The target is a STAS/SEC14 domain-containing protein from Flavobacteriia: MINQLESKKENTLIYEFSEFITQYDIKKIEKDIEKVLKNRDKVNLMLYVHVEGENIASFVEEFRAGIKYWNKLNKIAYIGKKEKWARWVVIDNFFTKFKEKYFELDDIERAWKWLNE

The starting binder is an antibody Fv: VH: EVQLQESGPSLVKPSQTLSLTCSVTGDSVKDGSWSWIRKFPGNKLEYMGYINWEGKVHYHPSLKSRISITRDTSKNQHYLQLSSVTTEDTATYYCANGFADYWGEGTLVTVSA VL: DIVLTQSPATLSVTPGDSVSLSCRASQSVRKSLHWYQQKSHESPRLLIKYASTLESGIPSRFSGSGSGTDFTLSINSVETEDFGMYFCQQGFKRQATFGGGTKLEIK

Computed backbone of the complex, before any changes:
């Protein structure tokens, strides 16, 4: 189930997922991206991902495969539990056109700093 | 649109260092990940390695002692250096972005005495 | 290394035929399997990303399916511009690997 969170930056959309990501979730995000693109060239995303283990890879892969706006996305911050994400999925811009980085839940201020660079 | 162009020598002698440049237009090298891929005679492709937007590298294990991928963000270029080449390094060399949806035209490098 | 085995090595067809190309991975790559086309004297071109997502600008006669270890690229009604080499690539591990390729040629 997707839950959109209030963002302090107009160019940054924030979502929270307690389960897997669906095509309906992706279409919602795309509609919200379209609204931001009316006044901006690029959109950042902050995604709170509460799944664990192998489901981390599934989440990231479904998001990457489904999202259409690769050239309009700038930075994607994945926010998750303290876990070795590199064990499950490679997040270093090799597999996408947009920048991706993961942060632990206690690293939110670093995530915002990175998104605003 | 992102465009990549390889440049460098087409002939290199064994034991020398192969040095190639990839010039990037339509995107900033500092903001992306950049890779080198080569195609051997017989249509075999090998992913040689990449440099990411933080400047961190990953290299093919078989090349680890001989390969260097670097970048110059002020010139908007990234580079391949492959030392101690042999005739087995003869291939067409491509630069690409990290996902490899944009490829350069490729450059044939022949290693021959 | 994850080995990708493509079959057949060569596929000879007449324009208008529909074909399927196979890529089998030595271990699961989940959906991180991508398909490239390379025509003579051209650079590779991405056709399909993440097993089934068609890249922008690629004709809809191309489609992909599969997950885990078994993947298929399908071309519905082959056109003369489709002849060339087809490669699969996995991006599941940091060390990406390519399949050996399938040559699609005119009969």
């Amino acid at each position: 189930m997707i839950n959109q969170l209030e963002s302090k930056k107009e160019n940054t959309l924030i979502y929270e997922f307690s389960e897997f990501i669906t095509q309906y979730d992706i279409k919602k995000i795309e509609k919200d991206i379209e609204k931001v693109l009316k006044n901006r060239d690029k959109v950042n995303l902050m995604l709170y991902v509460h799944v664990e283990g192998e489901n981390i890879a599934s989440f990231v892969e479904e998001f990457r495969a489904g999202i259409k706006y690769w050239n309009k996305l700038n930075k994607i911050a994945y926010i998750g539990k303290k876990e070795k994400w590199a064990r499950w999925v490679v997040i270093d811009n090799f597999f996408t056109k947009f920048k991706e980085k993961y942060f632990e839940l206690d690293d939110i201020e670093r995530a915002w700093k990175w998104l605003n660079e | 649109e992102v465009q990549l162009q390889e440049s460098g020598p087409s002939l290199v002698k064994p034991s020398q260092t192969l040095s190639l440049t990839c010039s990037v237009t339509g995107d900033s090298v500092k903001d992306g990940s950049w890779s080198w891929i080569r195609k051997f005679p017989g249509n075999k492709l090998e992913y040689m390695g990449y440099i990411n937007w933080e400047g961190k590298v990953h290299y093919h294990p078989s090349l680890k002692s001989r390969i260097s991928i670097t970048r110059d963000t002020s010139k908007n270029q990234h580079y391949l250096q492959l030392s101690s080449v042999t005739t087995e390094d003869t291939a067409t060399y491509y630069c690409a972005n990290g996902f490899a949806d944009y490829w350069g035209e490729g450059t044939l490098v022949t290693v021959s005495a | 290394d994850i080995v990708l085995t493509q079959s057949p090595a060569t596929l000879s067809v007449t324009p208008g035929d529909s074909v399927s190309l196979s890529c089998r991975a030595s271990q699961s790559v989940r959906k991180s399997l991508h398909w490239y086309q390379q025509k003579s004297h051209e650079s590779p071109r991405l056709l399909i990303k993440y097993a089934s997502t068609l890249e922008s600008g690629i004709p809809s006669r191309f489609s992909g399916s599969g997950s885990g270890t078994d993947f298929t690229l399908s071309i519905n009604s082959v056109e003369t511009e489709d002849f060339g080499m087809y490669f699969c690539q996995q991006g599941f591990k940091r060390q990406a690997t390519f399949g050996g390729g399938t040559k699609l040629e005119i009969k």

The site centers on a target loop carrying Phe94 and Phe95, with Trp70 nearby. Around these aromatic residues lie Asp92, Lys97, Lys99, Lys101 and a helical stretch bearing Glu61, Glu62 and Arg64.

Binder residues carry H: for the heavy chain or L: for the light chain, and target residues have no prefix. Numbering is sequential along each chain, not by an antibody scheme. Each variant is compared with the parent sequence, the best design up to that point. None of these binders has been made or tested, and all structures and binding effects are predictions.

## H:D101E

H:Asp101 in CDR-H3 forms a salt bridge with Lys97. What does lengthening it with H:D101E do?

Predicted binding is essentially unchanged, and the parent sequence stays. Glutamate makes the same bridge, so either acid apparently reaches the flexible lysine.

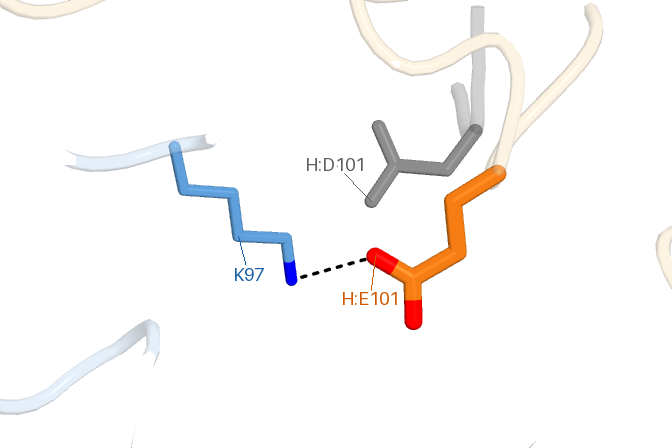
H:D101E beside Lys97, with the old side chain gray, the new one orange and target residues blue. Dashes in these pictures mark polar contacts in a single prediction; the text follows the consensus of the predictions, so the two can differ.

## H:F99P

H:Phe99 in CDR-H3 rests against Trp70 and Phe95 and shares a backbone hydrogen bond with Phe94. How does H:F99P fare?

The edit is predicted to stabilize the complex and is carried forward. Proline loses the hydrogen bond but keeps both aromatic neighbors and adds Lys97. Its ring restricts the backbone, which may hold the loop in a suitable shape.

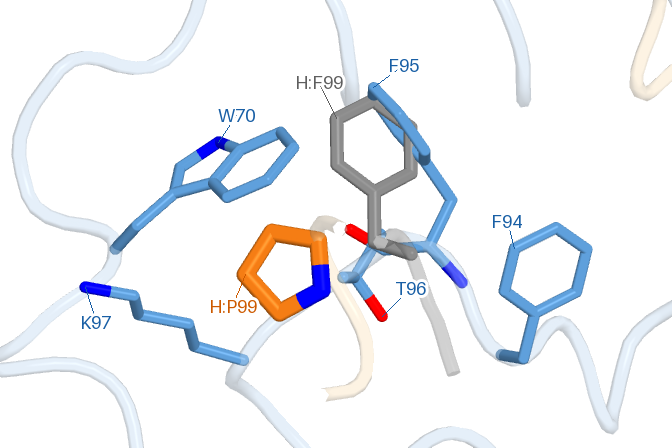
H:F99P among Trp70, Phe94, Phe95 and Lys97.

## H:D101W and L:T53F

H:Asp101 pairs with Lys97, while L:Thr53 in CDR-L2 grazes Ala65. What happens when H:D101W and L:T53F make both aromatic?

Predicted binding stays about level, and neither edit is kept. The binder adopts a different pose, with H:Trp101 against Ala65 and Trp70, and L:Phe53 against Gln23, Ile26, Glu62 and Gly66. The new packing may merely offset the lost salt bridge.

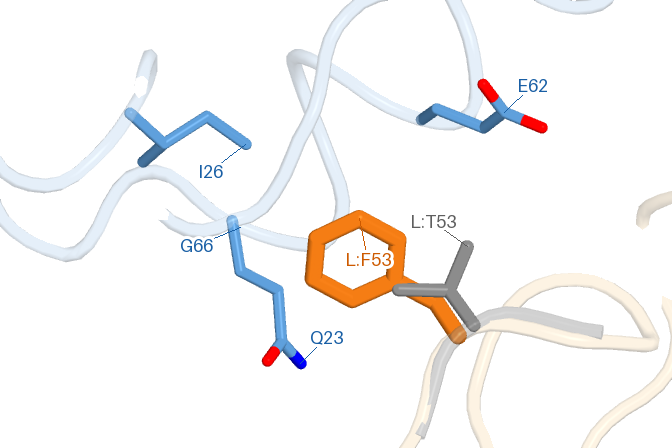
L:T53F near Gln23, Ile26, Glu62 and Gly66, with the old binder laid onto the new pose.

## H:E54Q

H:Glu54 in CDR-H2 makes a salt bridge with Lys101. What follows when H:E54Q keeps its size but removes its charge?

This variant is predicted to weaken binding greatly and is dropped. It has no reliably modelled pose, so although the lost charge may matter, contacts cannot establish the cause.

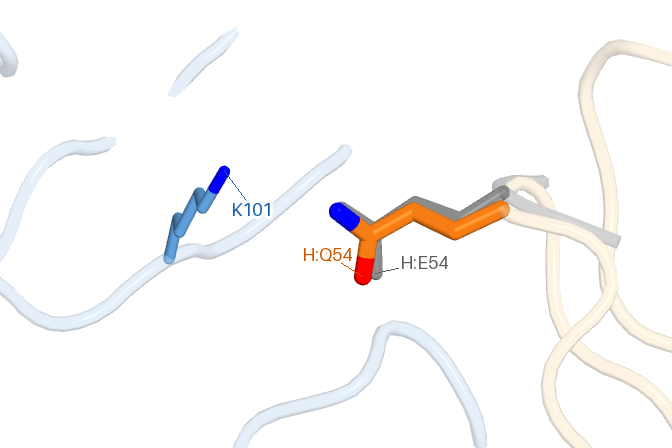
H:E54Q beside Lys101.

## L:S32Y and L:S52N

L:Ser32 in CDR-L1 only brushes Glu61, and L:Ser52 in CDR-L2 has no consistent target contact. What do L:S32Y and L:S52N bring?

Together they are predicted to strengthen binding, and both join the parent sequence. L:Tyr32 hydrogen-bonds to Arg64, and neighboring L:Lys31 engages Glu61. L:Asn52 finds no steady partner, so tyrosine's longer reach is the likelier explanation, though neither edit is tested alone.

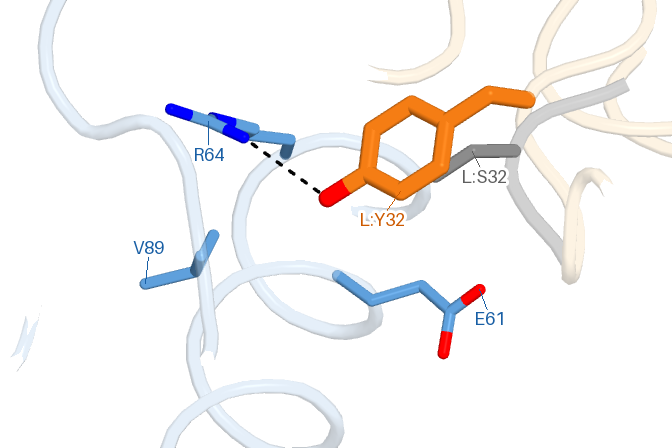
L:S32Y with Glu61, Arg64 and Val89.

## H:N52L, L:Y32I and L:A96L

H:Asn52 in CDR-H2 lightly touches Asp92, L:Tyr32 bonds to Arg64, and L:Ala96 in CDR-L3 sits against Phe94. How does the site take the branched hydrocarbons of H:N52L, L:Y32I and L:A96L?

The combination is predicted to destabilize the complex severely and is discarded. No dependable pose emerges. Isoleucine cannot make tyrosine's hydrogen bond, and L:Leu96 may crowd Phe94, but the effects cannot be separated.

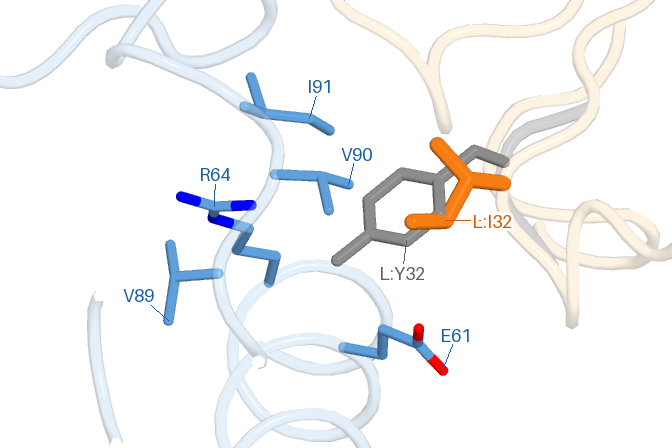
L:Y32I near Glu61, Arg64, Val89 and Val90.

## L:Q89L

L:Gln89 in CDR-L3 makes glancing contact with Phe94 and Phe95. Does L:Q89L make a difference there?

It is predicted to strengthen binding and is retained. Leucine only skims Phe95, so direct contacts explain little, though a nonpolar group may suit these aromatic surroundings. Elsewhere, Lys101 loses its bridge to H:Glu54 and lies against H:Trp53.

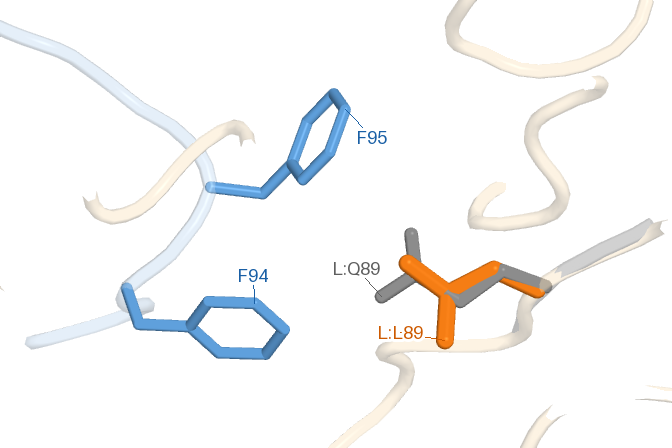
L:Q89L beside Phe94 and Phe95.

## L:G91S

L:Gly91 in CDR-L3 hydrogen-bonds to Asn93 through its backbone. What comes of adding a small side chain with L:G91S?

Predicted stability hardly moves, so glycine stays. Serine meets Phe94 and Phe95, but the Asn93 bond disappears and L:Leu46 leaves Phe95, suggesting an even trade.

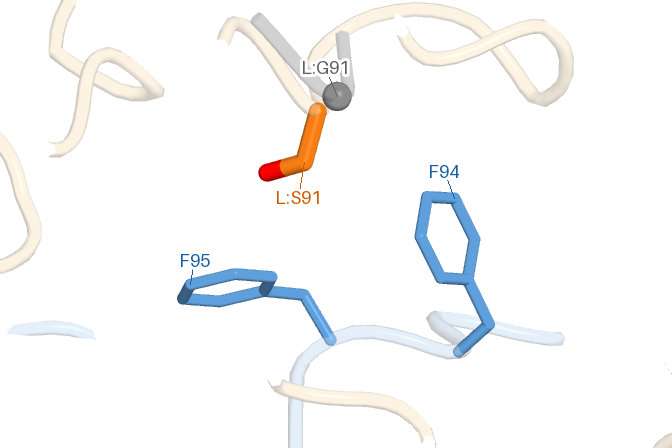
L:G91S next to Phe94 and Phe95.

## L:G91R

What if L:G91R instead gives that glycine, still bonded to Asn93, a long, positive side chain?

The edit is predicted to weaken binding sharply and is rejected. Arginine contacts both phenylalanines and bonds to the backbone of Phe94. However, L:Leu46 and L:Lys49 lose Phe95, and H:Pro99 loses Trp70. Its bulk or charge probably disturbs the surrounding packing.

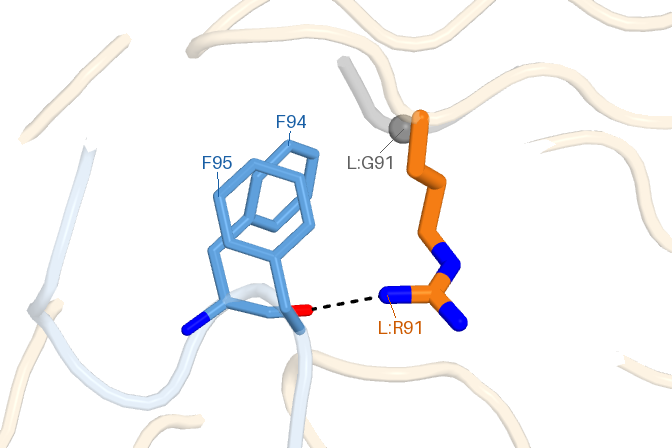
L:G91R next to Phe94 and Phe95.

## H:Y50L

H:Tyr50 in CDR-H2 lies against Phe94. How does exchanging its ring for a branched chain, H:Y50L, affect the complex?

The exchange is predicted to destabilize it, and tyrosine remains. Leucine still reaches Phe94, but L:Leu46 and L:Lys49 lose contact with Phe95. A broad, flat ring may seat the target loop better.

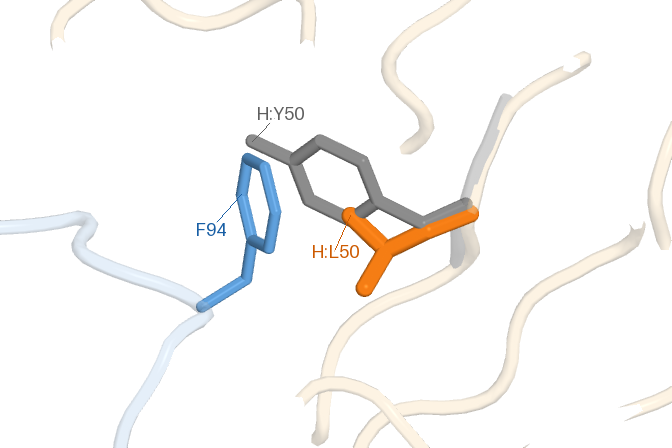
H:Y50L beside Phe94.

## H:P99F

H:Pro99 now touches Trp70, Phe95, Thr96 and Lys97. With the light chain since altered, what does restoring phenylalanine through H:P99F do?

The reversal is predicted to weaken binding, so proline stays. The backbone bond to Phe94 returns, but the Thr96 contact goes, as does the packing of L:Leu46 and L:Lys49 against Phe95. Both comparisons at this position suggest that proline's fit outweighs that hydrogen bond.

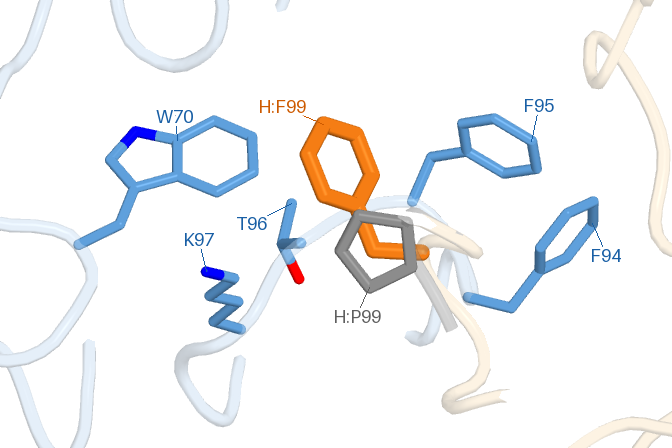
H:P99F among Trp70, Phe94, Phe95, Thr96 and Lys97.

## H:S33F

H:Ser33 in CDR-H1 just reaches Phe94. What happens when H:S33F offers that ring an aromatic partner?

Phenylalanine here is predicted to destabilize the complex greatly and is not kept. The binder cannot be placed with confidence, possibly because the space beside the target loop admits only a small residue.

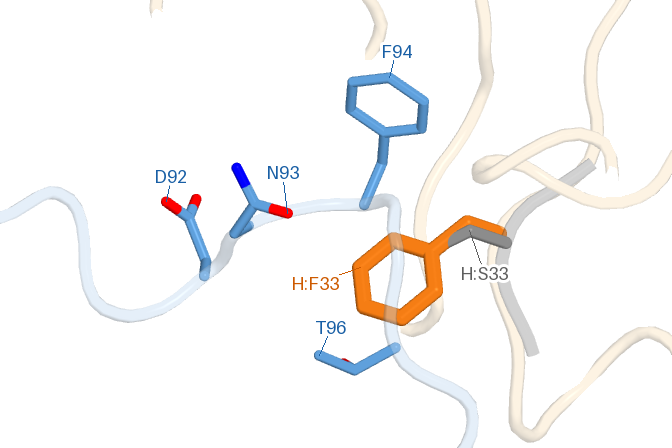
H:S33F near Asp92, Asn93, Phe94 and Thr96, with the variant laid onto the earlier design's pose.

## H:Y50L, L:Y32D and L:Y50V

H:Tyr50 touches Phe94, and L:Tyr32 bonds to Arg64. L:Tyr50 in CDR-L2 spans Arg64, Ala65, Trp70 and Phe95, also bonding to the Phe95 backbone. What results from H:Y50L, L:Y32D and L:Y50V?

The variant is predicted to weaken binding drastically and is set aside, with no trustworthy pose. H:Y50L alone costs less, so the light-chain edits probably add harm. Valine lacks tyrosine's reach, and aspartate may repel Glu61.

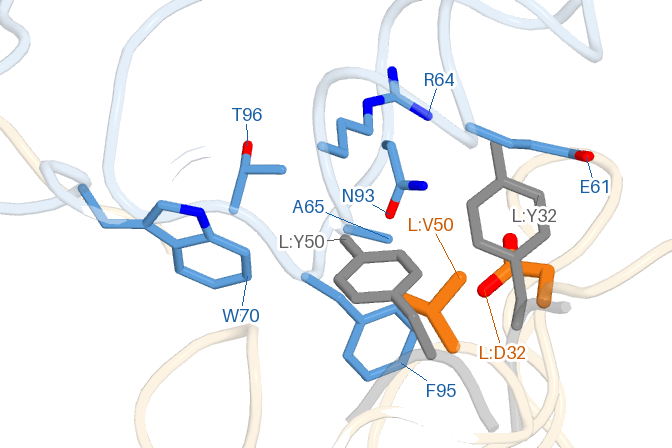
L:Y50V and L:Y32D with Glu61, Arg64, Ala65, Trp70 and Phe95.

## H:G32Q, L:K31R and L:G91E

H:Gly32 in CDR-H1 has no steady partner, L:Lys31 in CDR-L1 grazes Glu61, and L:Gly91 bonds to Asn93. How do H:G32Q, L:K31R and L:G91E fare together?

They are predicted to stabilize the complex, and all enter the parent sequence. H:Gln32 rests against Lys97, L:Arg31 forms a salt bridge with Glu62, and L:Glu91 lies along Phe94 and Phe95. These gains apparently outweigh some lost heavy-chain packing, though no single edit can be credited. Glutamate, shorter than arginine and opposite in charge, seems at least tolerated at L:91.

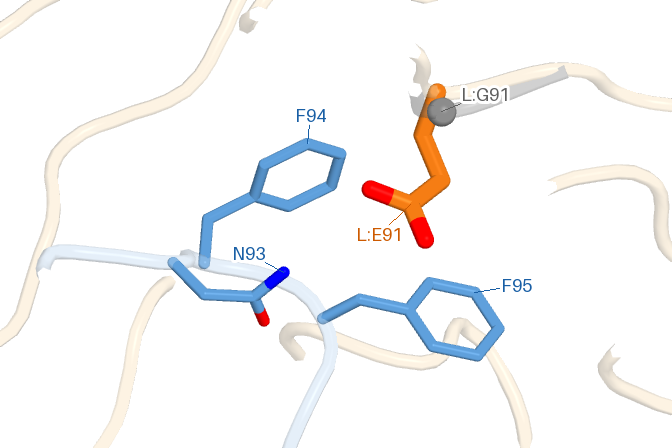
L:G91E with Asn93, Phe94 and Phe95.

## H:D31W, L:L54I and L:A96W

H:Asp31 in CDR-H1 forms a salt bridge with Lys99, L:Leu54 in CDR-L2 has no lasting target contact, and L:Ala96 brushes Phe94. What is the effect of H:D31W, L:L54I and L:A96W?

These edits are predicted to weaken binding by a wide margin and are dropped. No pose is convincing. Losing the acid beside Lys99 or crowding Phe94 with tryptophan could each be responsible.

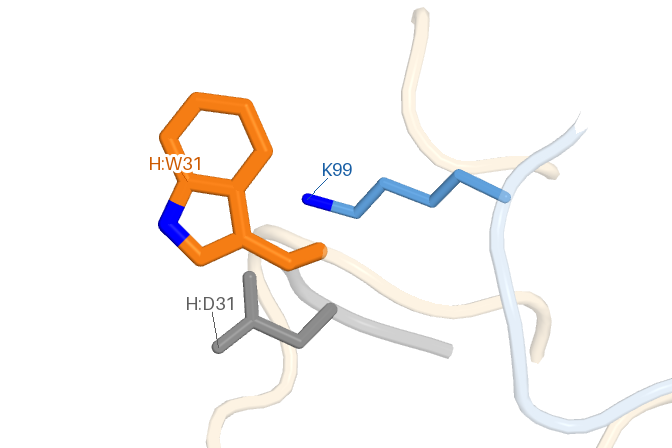
H:D31W beside Lys99, with the variant laid onto the earlier design's pose.

## H:W53Y, H:G98N and L:E91G

H:Trp53 in CDR-H2 lies against Lys99 and Lys101. H:Gly98 in CDR-H3 skims Phe94 and Phe95, which L:Glu91 contacts more fully. Where do H:W53Y, H:G98N and L:E91G lead?

The set is predicted to destabilize the complex, and the parent sequence stands. H:Tyr53 keeps Lys99 and bonds to the Glu100 backbone, while H:Asn98 bonds to the Phe94 backbone. These bonds may not repay the packing lost at H:53 and L:91, though the individual effects are unknown.

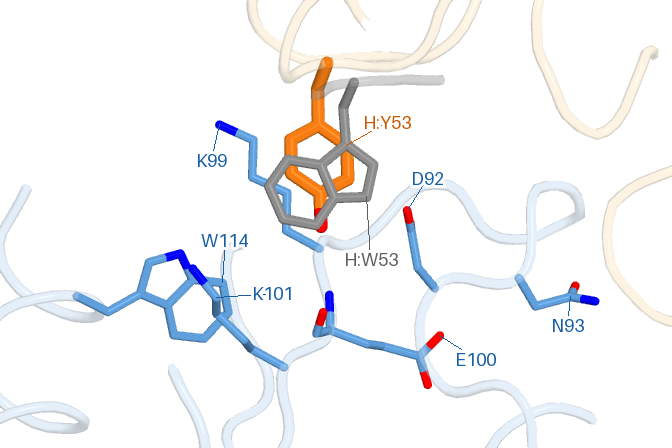
H:W53Y near Lys99, Glu100, Lys101 and Trp114.

## What the target favors

The best design carries H:G32Q, H:F99P, L:K31R, L:S32Y, L:S52N, L:Q89L and L:G91E, which together are predicted to strengthen binding greatly over the start.

Its sequence is: VH: EVQLQESGPSLVKPSQTLSLTCSVTGDSVKDQSWSWIRKFPGNKLEYMGYINWEGKVHYHPSLKSRISITRDTSKNQHYLQLSSVTTEDTATYYCANGPADYWGEGTLVTVSA VL: DIVLTQSPATLSVTPGDSVSLSCRASQSVRRYLHWYQQKSHESPRLLIKYANTLESGIPSRFSGSGSGTDFTLSINSVETEDFGMYFCLQEFKRQATFGGGTKLEIK

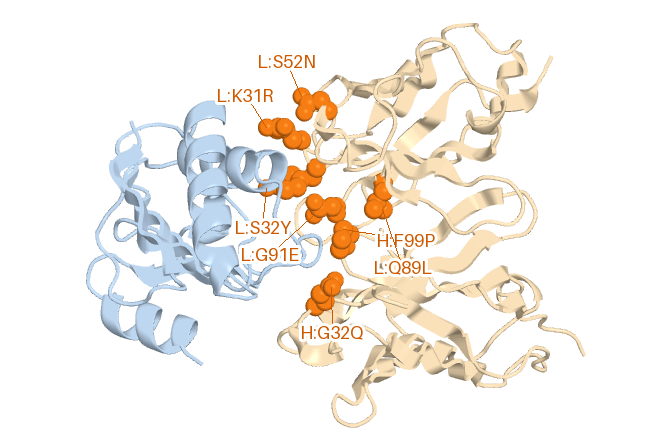
The final complex, with the target pale blue, the binder pale orange and side chains that differ from the start as orange spheres.

The predictions favor a close fit around Phe94, Phe95 and Trp70. Single edits support proline at H:99, tyrosine at H:50, nonpolar leucine at L:89 and a small serine at H:33. Combined edits suggest, less firmly, tyrosine at L:50, alanine at L:96 and glutamate at L:91.

Around this core, the favored design matches the target's charges. H:Asp31 and H:Asp101 meet Lys99 and Lys97, while L:Arg30, L:Arg31 and L:Arg94 meet Glu61, Glu62 and Asp92. L:Tyr32 hydrogen-bonds to Glu61 and Arg64, and H:Trp53 covers Lys99 and Lys101. Glutamate is preferred to glutamine at H:54 for unclear reasons, since it ends up without its salt bridge and near the like-charged Asp92.

The predictions argue against bulk at H:33 and probably L:96, arginine at L:91, and smaller replacements for the interface tyrosines. They also discourage gaining a hydrogen bond at the expense of packing around the target's aromatic loop.